# Side-chain replacements in a minibinder for a putative nickel-responsive regulator

The target is a putative nickel-responsive regulator from Pseudomonadota, possibly a single domain of it.

Target sequence: MTRPDDLTRFSVSLPNALLEELDRKVAQTGYASRSEYIRDLLREQLVEESWEEGKGQVFGVLTIVYDHHQPGLATRIMDVQHHHHAGVRCTTHLHIDHDHCLEAIILEGPPEEVEGMAASLKGLKGVRLARLTRAGRVDY

Starting minibinder, 64 residues: GRRRYRFEEEFEADNPYGVAYRLNDFIVEKLLEFLGSERYDISSYVERLSDNRYKLTLIIEERR

Predicted complex (target, then binder):
Amino acid sequence: MTRPDDLTRFSVSLPNALLEELDRKVAQTGYASRSEYIRDLLREQLVEESWEEGKGQVFGVLTIVYDHHQPGLATRIMDVQHHHHAGVRCTTHLHIDHDHCLEAIILEGPPEEVEGMAASLKGLKGVRLARLTRAGRVDY
Amino acid sequence: GRRRYRFEEEFEADNPYGVAYRLNDFIVEKLLEFLGSERYDISSYVERLSDNRYKLTLIIEERR
């Protein structure tokens, strides 16, 4: 979304101790620069606010690990997805080992529908993990 | 031309939960700027390279 002619440079002053903590975080998380780290922090905060305010459509990345031997589980997973207003944009499957499958599901919809789907899947017998990460398009 | 982005990452994970957390983080990290746009198609997959090594691929392509 950002184009080269939309970029603005600015500077900030920080107390030395806070700057040291910033640099430690940048190094620990593998960002190439302070600017890159700060940009992502701001975007993460804006996404979180969008989720809490319930504005329009948000995105979530839901990763589930489930027992593929659990009777009827695949049908119940599909039923949960059908009963929620959250749209599935993409699904990635992996057989992790002899007993478990992993699915990564990219969801789009109102925050309550995305969270509702995640909660419903987490509650199914045989689902061992349901991790939802809040995401969203940031137009800034 | 149409813009197309391909992101790949190899990683190690010792258990199913490690794979799940890493895949989740990878998708979120790469997709933030593209989510919500109907201009892009998204494809992803995971390939198991060995007992504890995996390769993640994410393809984001501008829709015609």
């Amino acid at each position: 979304m950002t184009r080269p002619d939309d970029l603005t440079r600015f500077s900030v002053s920080l107390p030395n101790a806070l700057l040291e903590e910033l640099d430690r975080k940048v190094a620990q998380t593998g960002y190439a620069s302070r600017s890159e780290y700060i940009r992502d922090l701001l975007r993460e905060q804006l996404v979180e606010e969008s989720w809490e305010e319930g504005k329009g459509q948000v995105f979530g990345v839901l990763t589930i690990v489930y027992d593929h031997h659990q009777p009827g589980l695949a049908t119940r997973i599909m039923d949960v997805q059908h009963h929620h207003h959250a749209g599935v944009r993409c699904t990635t499957h992996l057989h992790i080992d002899h007993d478990h499958c992993l699915e990564a599901i990219i969801l789009e919809g109102p925050p309550e529908e995305v969270e509702g789907m995640a909660a419903s899947l987490k509650g199914l017998k045989g689902v061992r993990l349901a991790r939802l990460t809040r995401a969203g398009r940031v137009d800034y | 031309g149409r813009r197309r982005y391909r992101f790949e990452e190899e990683f190690e994970a010792d258990n199913p939960y490690g794979v799940a957390y890493r895949l989740n983080d990878f998708i979120v990290e790469k997709l933030l700027e593209f989510l919500g746009s109907e201009r892009y198609d998204i494809s992803s997959y995971v390939e198991r390279l060995s007992d504890n090594r995996y390769k993640l691929t994410l393809i984001i392509e501008e829709r015609r």

The site is a face of the target's β-sheet. The binder's first helix lies across the target's Val61, Leu102, Ala104 and Ile106, with binder Asn24 hydrogen-bonding to the target's Thr63 and Thr133. The binder's second strand runs beside the target's Thr92 and Leu94.

All structures and outcomes here are computed predictions, not laboratory measurements. Each mutant is compared with the baseline, the best design up to that point.

## Ala20Ile and Leu35Asn

Binder Ala20, in the helix, touches the target's Leu102, while the loop residue Leu35 meets the target's Phe59 and Ala135. Predicted affinity decreases, and the baseline stands. The mutant has no reliable pose. Crowding by isoleucine or lost nonpolar contact at position 35 could be responsible.

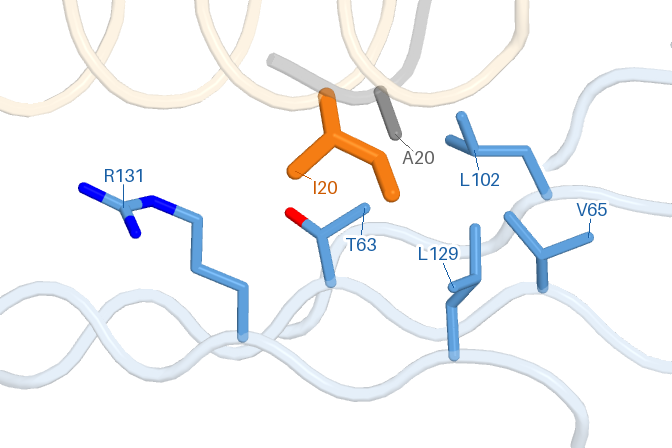
Ala20Ile near the target's Thr63, Leu102 and Leu129, with the old side chain gray, the new one orange and target residues blue. Only one of the repeated predictions is pictured each time, with dashes for its possible hydrogen bonds; the text goes by what most predictions agree on, which may be fewer bonds.

## Leu35Trp and Ser44Tyr

Leu35 is again replaced, along with strand residue Ser44, which hydrogen-bonds to the target's Thr92. The pair is computed to be unfavorable and is dropped. The binder cannot be placed with confidence, perhaps because one or both large rings lack room.

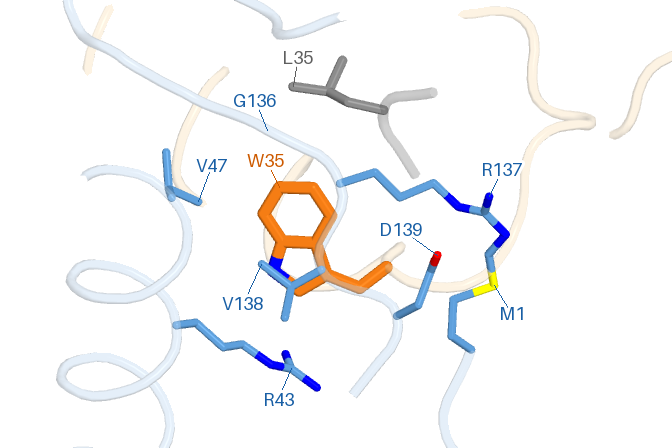
Leu35Trp, overlaid on the earlier design's pose, near the target's Arg43, Val47 and Val138.

## Leu32Arg and Tyr45Asp

Binder Leu32 has no consistent partner, and Tyr45 only grazes the target's Thr92. Predicted affinity increases, making this the baseline. Arg32 forms a salt bridge with the target's Asp40, while Asp45 remains marginal. Charge pairing with an acidic target helix is a plausible cause, although the replacements are not tested separately.

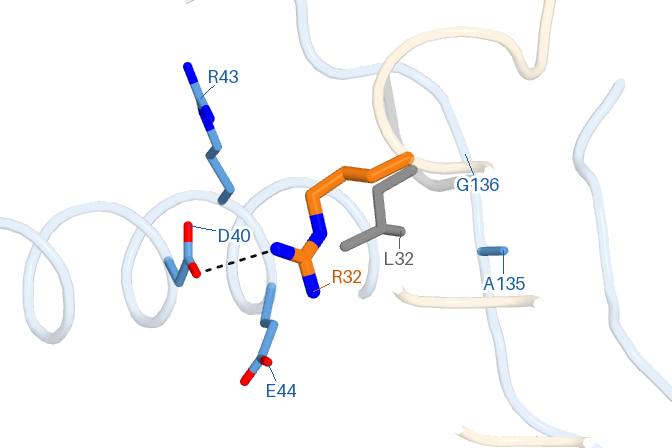
Leu32Arg beside the target's Asp40, Arg43 and Glu44.

## Asp25Trp and Ser44Leu

Binder Asp25 forms a salt bridge with the target's Arg131, and Ser44 bonds to the target's Thr92. Predicted affinity is essentially unchanged, so neither replacement is kept. Trp25 finds no steady partner, whereas Leu44 packs against Thr92 and retains the backbone hydrogen bond. The lost polar contacts may be dispensable, or offset by new packing.

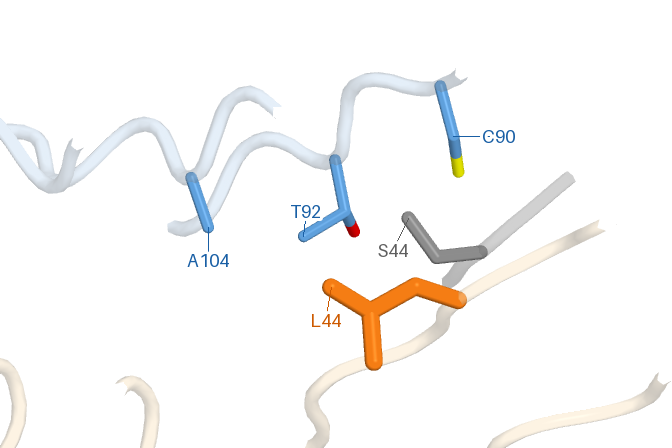
Ser44Leu with the target's Cys90, Thr92 and Ala104.

## Glu29Arg, Leu35Pro and Tyr54Phe

Binder Glu29 makes no lasting contact, Leu35 touches the target's Phe59, and Tyr54 rests on the target's Leu94. The combination is computed to be favorable and becomes the baseline.

Arg29 remains unpartnered, Pro35 skims the target's Arg137 to Asp139, and Phe54 keeps Leu94. Binder Arg32 trades its salt bridge for packing on the target's Glu44 and a hydrogen bond to the target's Arg134 backbone. Proline may reshape the loop helpfully, but its contribution is not isolated.

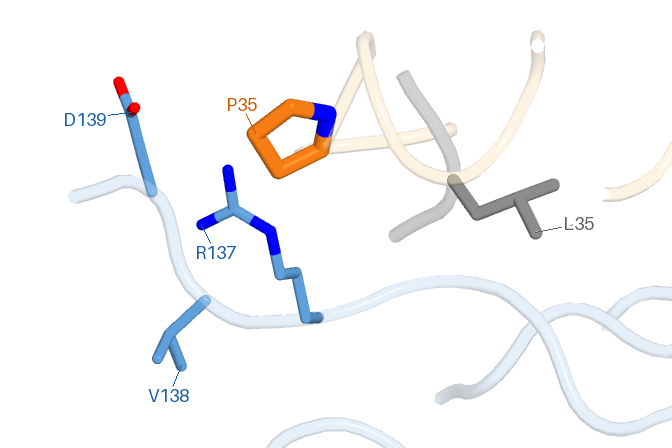
Leu35Pro near the target's Arg137, Val138 and Asp139, with the old binder overlaid on the new pose.

## Leu31Pro and Arg32Thr

Binder Leu31 touches the target's Ile106 and Ala135, while Arg32 reaches the target's Glu44, Arg134 and Ala135. Predicted affinity decreases sharply, and the mutant is discarded. No dependable pose emerges. Proline probably disrupts the helix, and threonine lacks arginine's reach and charge.

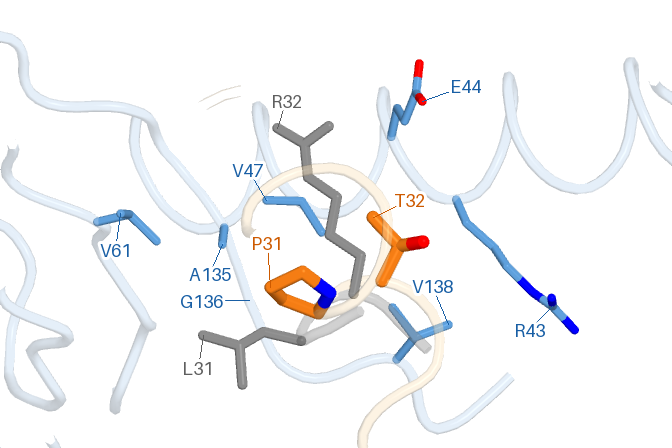
Leu31Pro and Arg32Thr near the target's Glu44, Val61 and Ala135.

## Val28Ala

Binder Val28 sits against the target's Val61 and Thr133. This single replacement increases predicted affinity and is carried forward. Ala28 keeps Thr133, binder Arg32 regains the target's Asp40, and binder Arg29 meets the target's Tyr31, though some packing elsewhere is lost. A smaller side chain with greater helix propensity may let the helix settle more comfortably.

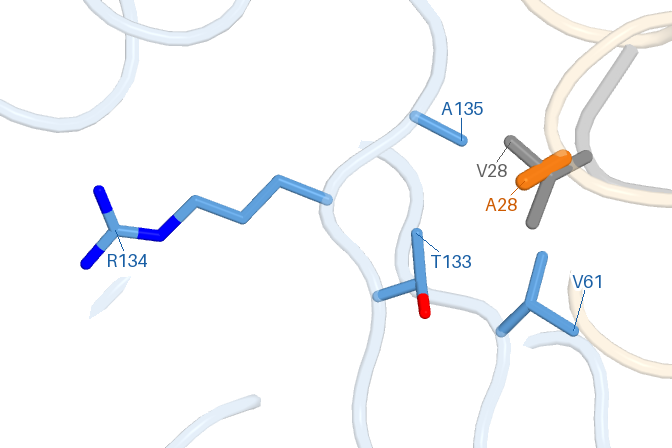
Val28Ala against the target's Val61, Thr133 and Ala135.

## Ile27Leu

Binder Ile27 contacts the target's Val61 and Ile106. Leucine is computed to be favorable and enters the baseline. It keeps the same partners, while binder Tyr21 gains the target's Leu129 and binder Asn24 regains packing on the target's Thr63. Moving the branch away from the backbone probably suits both the helix and this nonpolar patch.

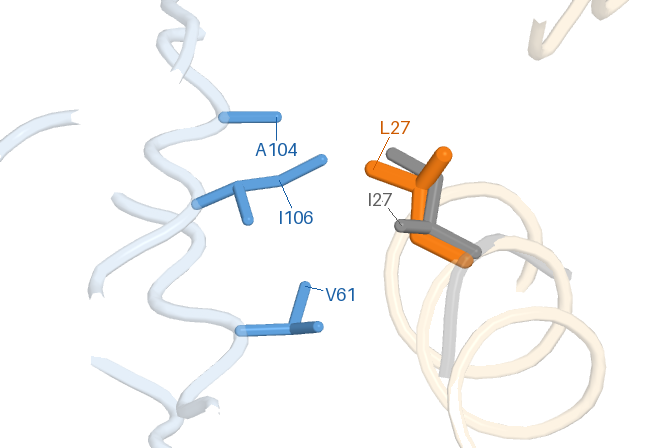
Ile27Leu among the target's Val61, Ala104 and Ile106.

## Glu33Gln and Lys55Arg

Binder Glu33 leans on the target's Arg43 but lies near the like-charged Glu36 of the target; binder Lys55 has no steady contact. Predicted affinity holds level, as does the baseline. Gln33 only brushes those residues, and Arg55 stays unengaged. Any relief of repulsion may be balanced by lost contact with Arg43.

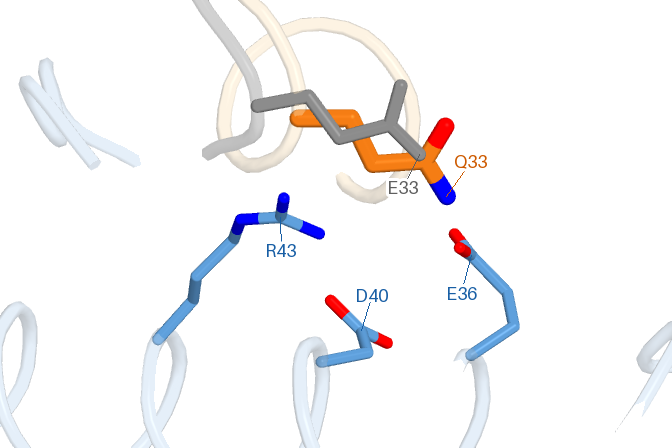
Glu33Gln near the target's Glu36, Asp40 and Arg43.

## Tyr17Asn, Leu31Thr and Val46Ser

Binder Tyr17 covers the target's Val65, Arg128 and Leu129. Leu31 touches the target's Ile106, and Val46 its Thr92 and Leu94. Together the replacements are computed to be unfavorable and are set aside.

Asn17 retains only Leu129, Thr31 touches the target's Phe59 and Ile106, and Ser46 adds hydrogen bonds to Thr92 and the target's His93 backbone. These bonds apparently fail to repay the loss of nonpolar surface, though no single replacement can be blamed.

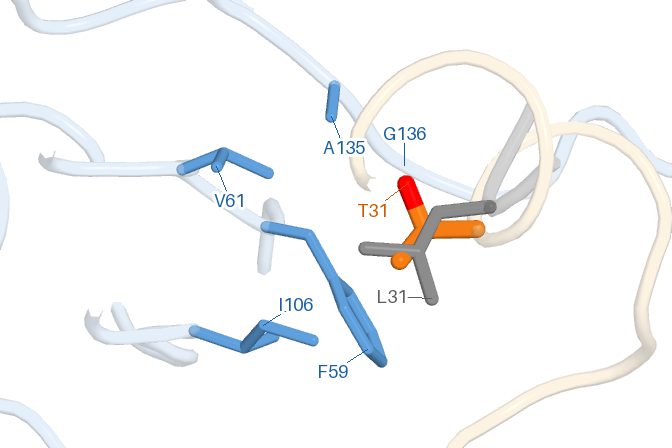
Leu31Thr beside the target's Phe59, Val61 and Ile106.

## Ser37Ala and Ile42Met

Binder Ser37, in the loop, grazes the target's Arg137, and strand residue Ile42 touches the target's Phe59. Predicted affinity increases, and both join the baseline. Ala37 now meets Phe59, while Met42 spans the target's Phe59, Arg89 and Ile106. Binder Glu38 also gains Phe59 and a backbone hydrogen bond to Arg89. Fuller enclosure of the phenyl ring is a likely explanation.

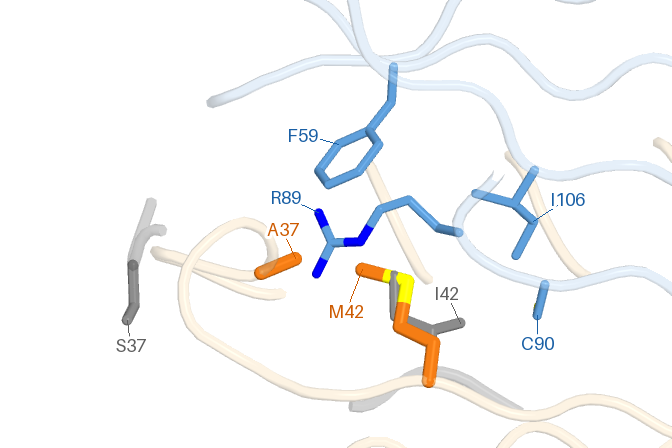
Ser37Ala and Ile42Met around the target's Phe59, Arg89 and Ile106.

## Tyr5Leu, Leu23Lys and Arg48Leu

Binder Tyr5 scarcely reaches the target's Met1, Leu23 rests on its Ala104, and Arg48 hydrogen-bonds to its Ile96 backbone. The set is computed to be strongly unfavorable and is rejected. The pose becomes uncertain. Placing lysine's charge on a nonpolar patch is a likely cost, and losing the Arg48 bond may add to it.

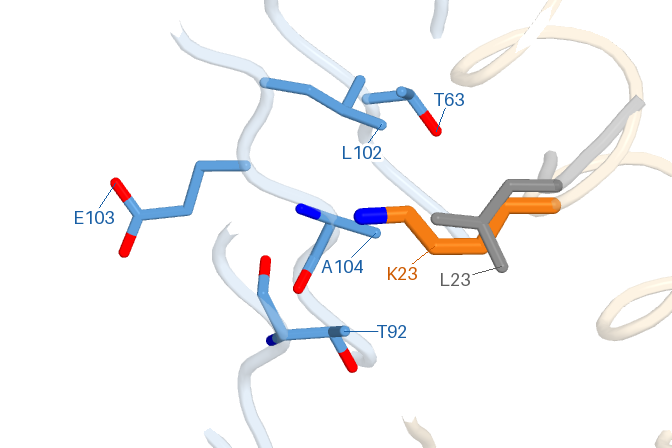
Leu23Lys, overlaid on the earlier design's pose, near the target's Thr92, Leu102 and Ala104.

## Tyr17Phe and Met42Leu

Binder Tyr17 contacts the target's Val65, Arg128 and Leu129, and Met42 its Phe59, Arg89 and Ile106. There is little change in predicted affinity, and the baseline is retained. Phe17 loses only Val65, while Leu42 keeps all of methionine's partners, suggesting that either nonpolar chain can fill that space.

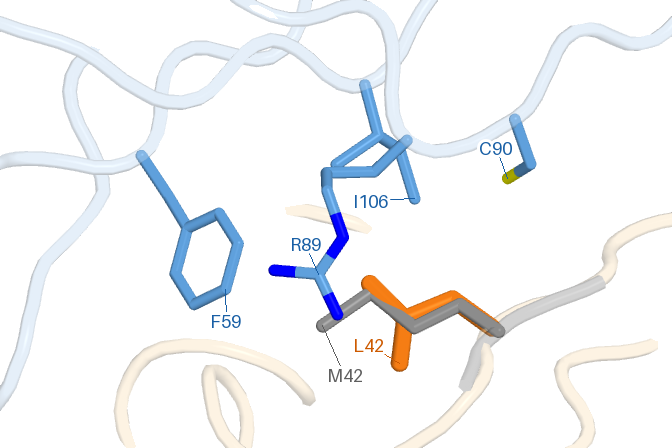
Met42Leu with the target's Phe59, Arg89 and Ile106.

## Glu38Ser and Val46Leu

Binder Glu38 touches the target's Phe59, bonds through its backbone to the target's Arg89 and pairs with the target's Arg137. Binder Val46 contacts the target's Thr92 and Leu94. The mutant is computed to be neutral and is not adopted. Ser38 keeps the backbone bond and exchanges the other contacts for packing and hydrogen bonding with the target's Val138, which may compensate. Leu46 keeps only Leu94.

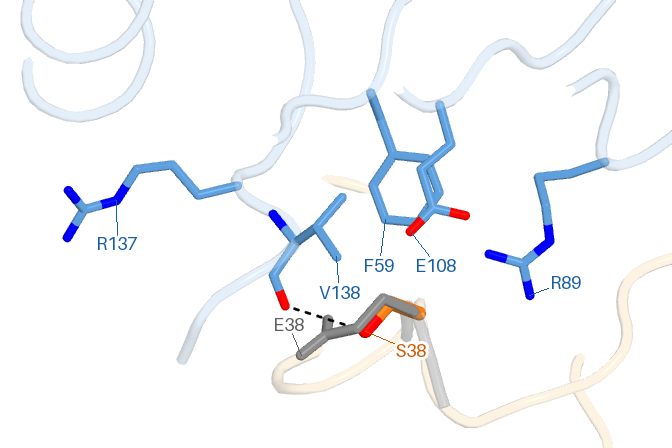
Glu38Ser near the target's Phe59, Arg89, Arg137 and Val138.

## Val46Leu

Binder Val46, against the target's Thr92 and Leu94, is now replaced alone. Predicted affinity stays about the same, and valine remains. Leu46 loses Thr92 and binder Ser44 loses its backbone bond to that residue, but binder Val19 gains the target's Ile96. These shifts seem to cancel.

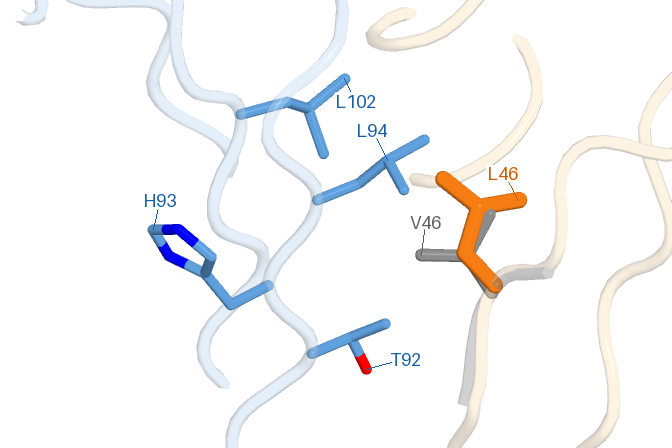
Val46Leu beside the target's Thr92, Leu94 and Leu102.

## Tyr17Phe

Binder Tyr17, lying on the target's Val65, Arg128 and Leu129, loses just its hydroxyl. The computed effect is negligible, so the baseline keeps tyrosine. Phe17 holds Arg128 and Leu129 without Val65, implying that the hydroxyl contributes little.

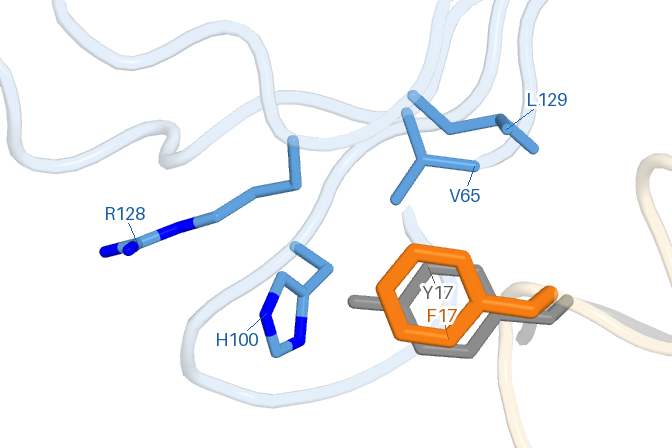
Tyr17Phe among the target's Val65, Arg128 and Leu129.

## The resulting design

The best design carries Ile27Leu, Val28Ala, Glu29Arg, Leu32Arg, Leu35Pro, Ser37Ala, Ile42Met, Tyr45Asp and Tyr54Phe. Its predicted affinity is far above that of the start, and its interface is modelled with confidence.

Final sequence: GRRRYRFEEEFEADNPYGVAYRLNDFLARKLREFPGAERYDMSSDVERLSDNRFKLTLIIEERR

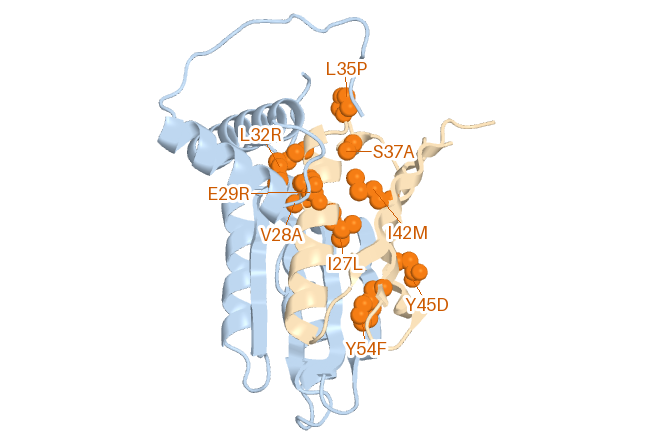
The final complex, with the target pale blue, the binder pale orange and side chains that differ from the start as orange spheres.

## What the target asks of a binder

The predictions favor a nonpolar helix face on the target's sheet, with leucines at binder positions 23, 27 and 31 and a small alanine at 28. Only Leu27 and Ala28 are shown to help individually. Binder Asn24, never replaced, supplies hydrogen bonds amid this face, and either tyrosine or phenylalanine serves at 17.

Around it, the favored designs put arginine at 32 toward the target's Asp40 and Glu44, and alanine at 37 with methionine or leucine at 42 against the target's Phe59. Along the strand they keep valine or leucine at 46 on the target's Leu94, with binder Arg48 bonding to the target's Ile96 backbone.

The changes to avoid, all inferred from combined mutants, are proline within the helix, charge at 23, small polar residues at the packing positions 17, 31 and 46, and possibly added bulk at 20 or large rings at 35 and 44.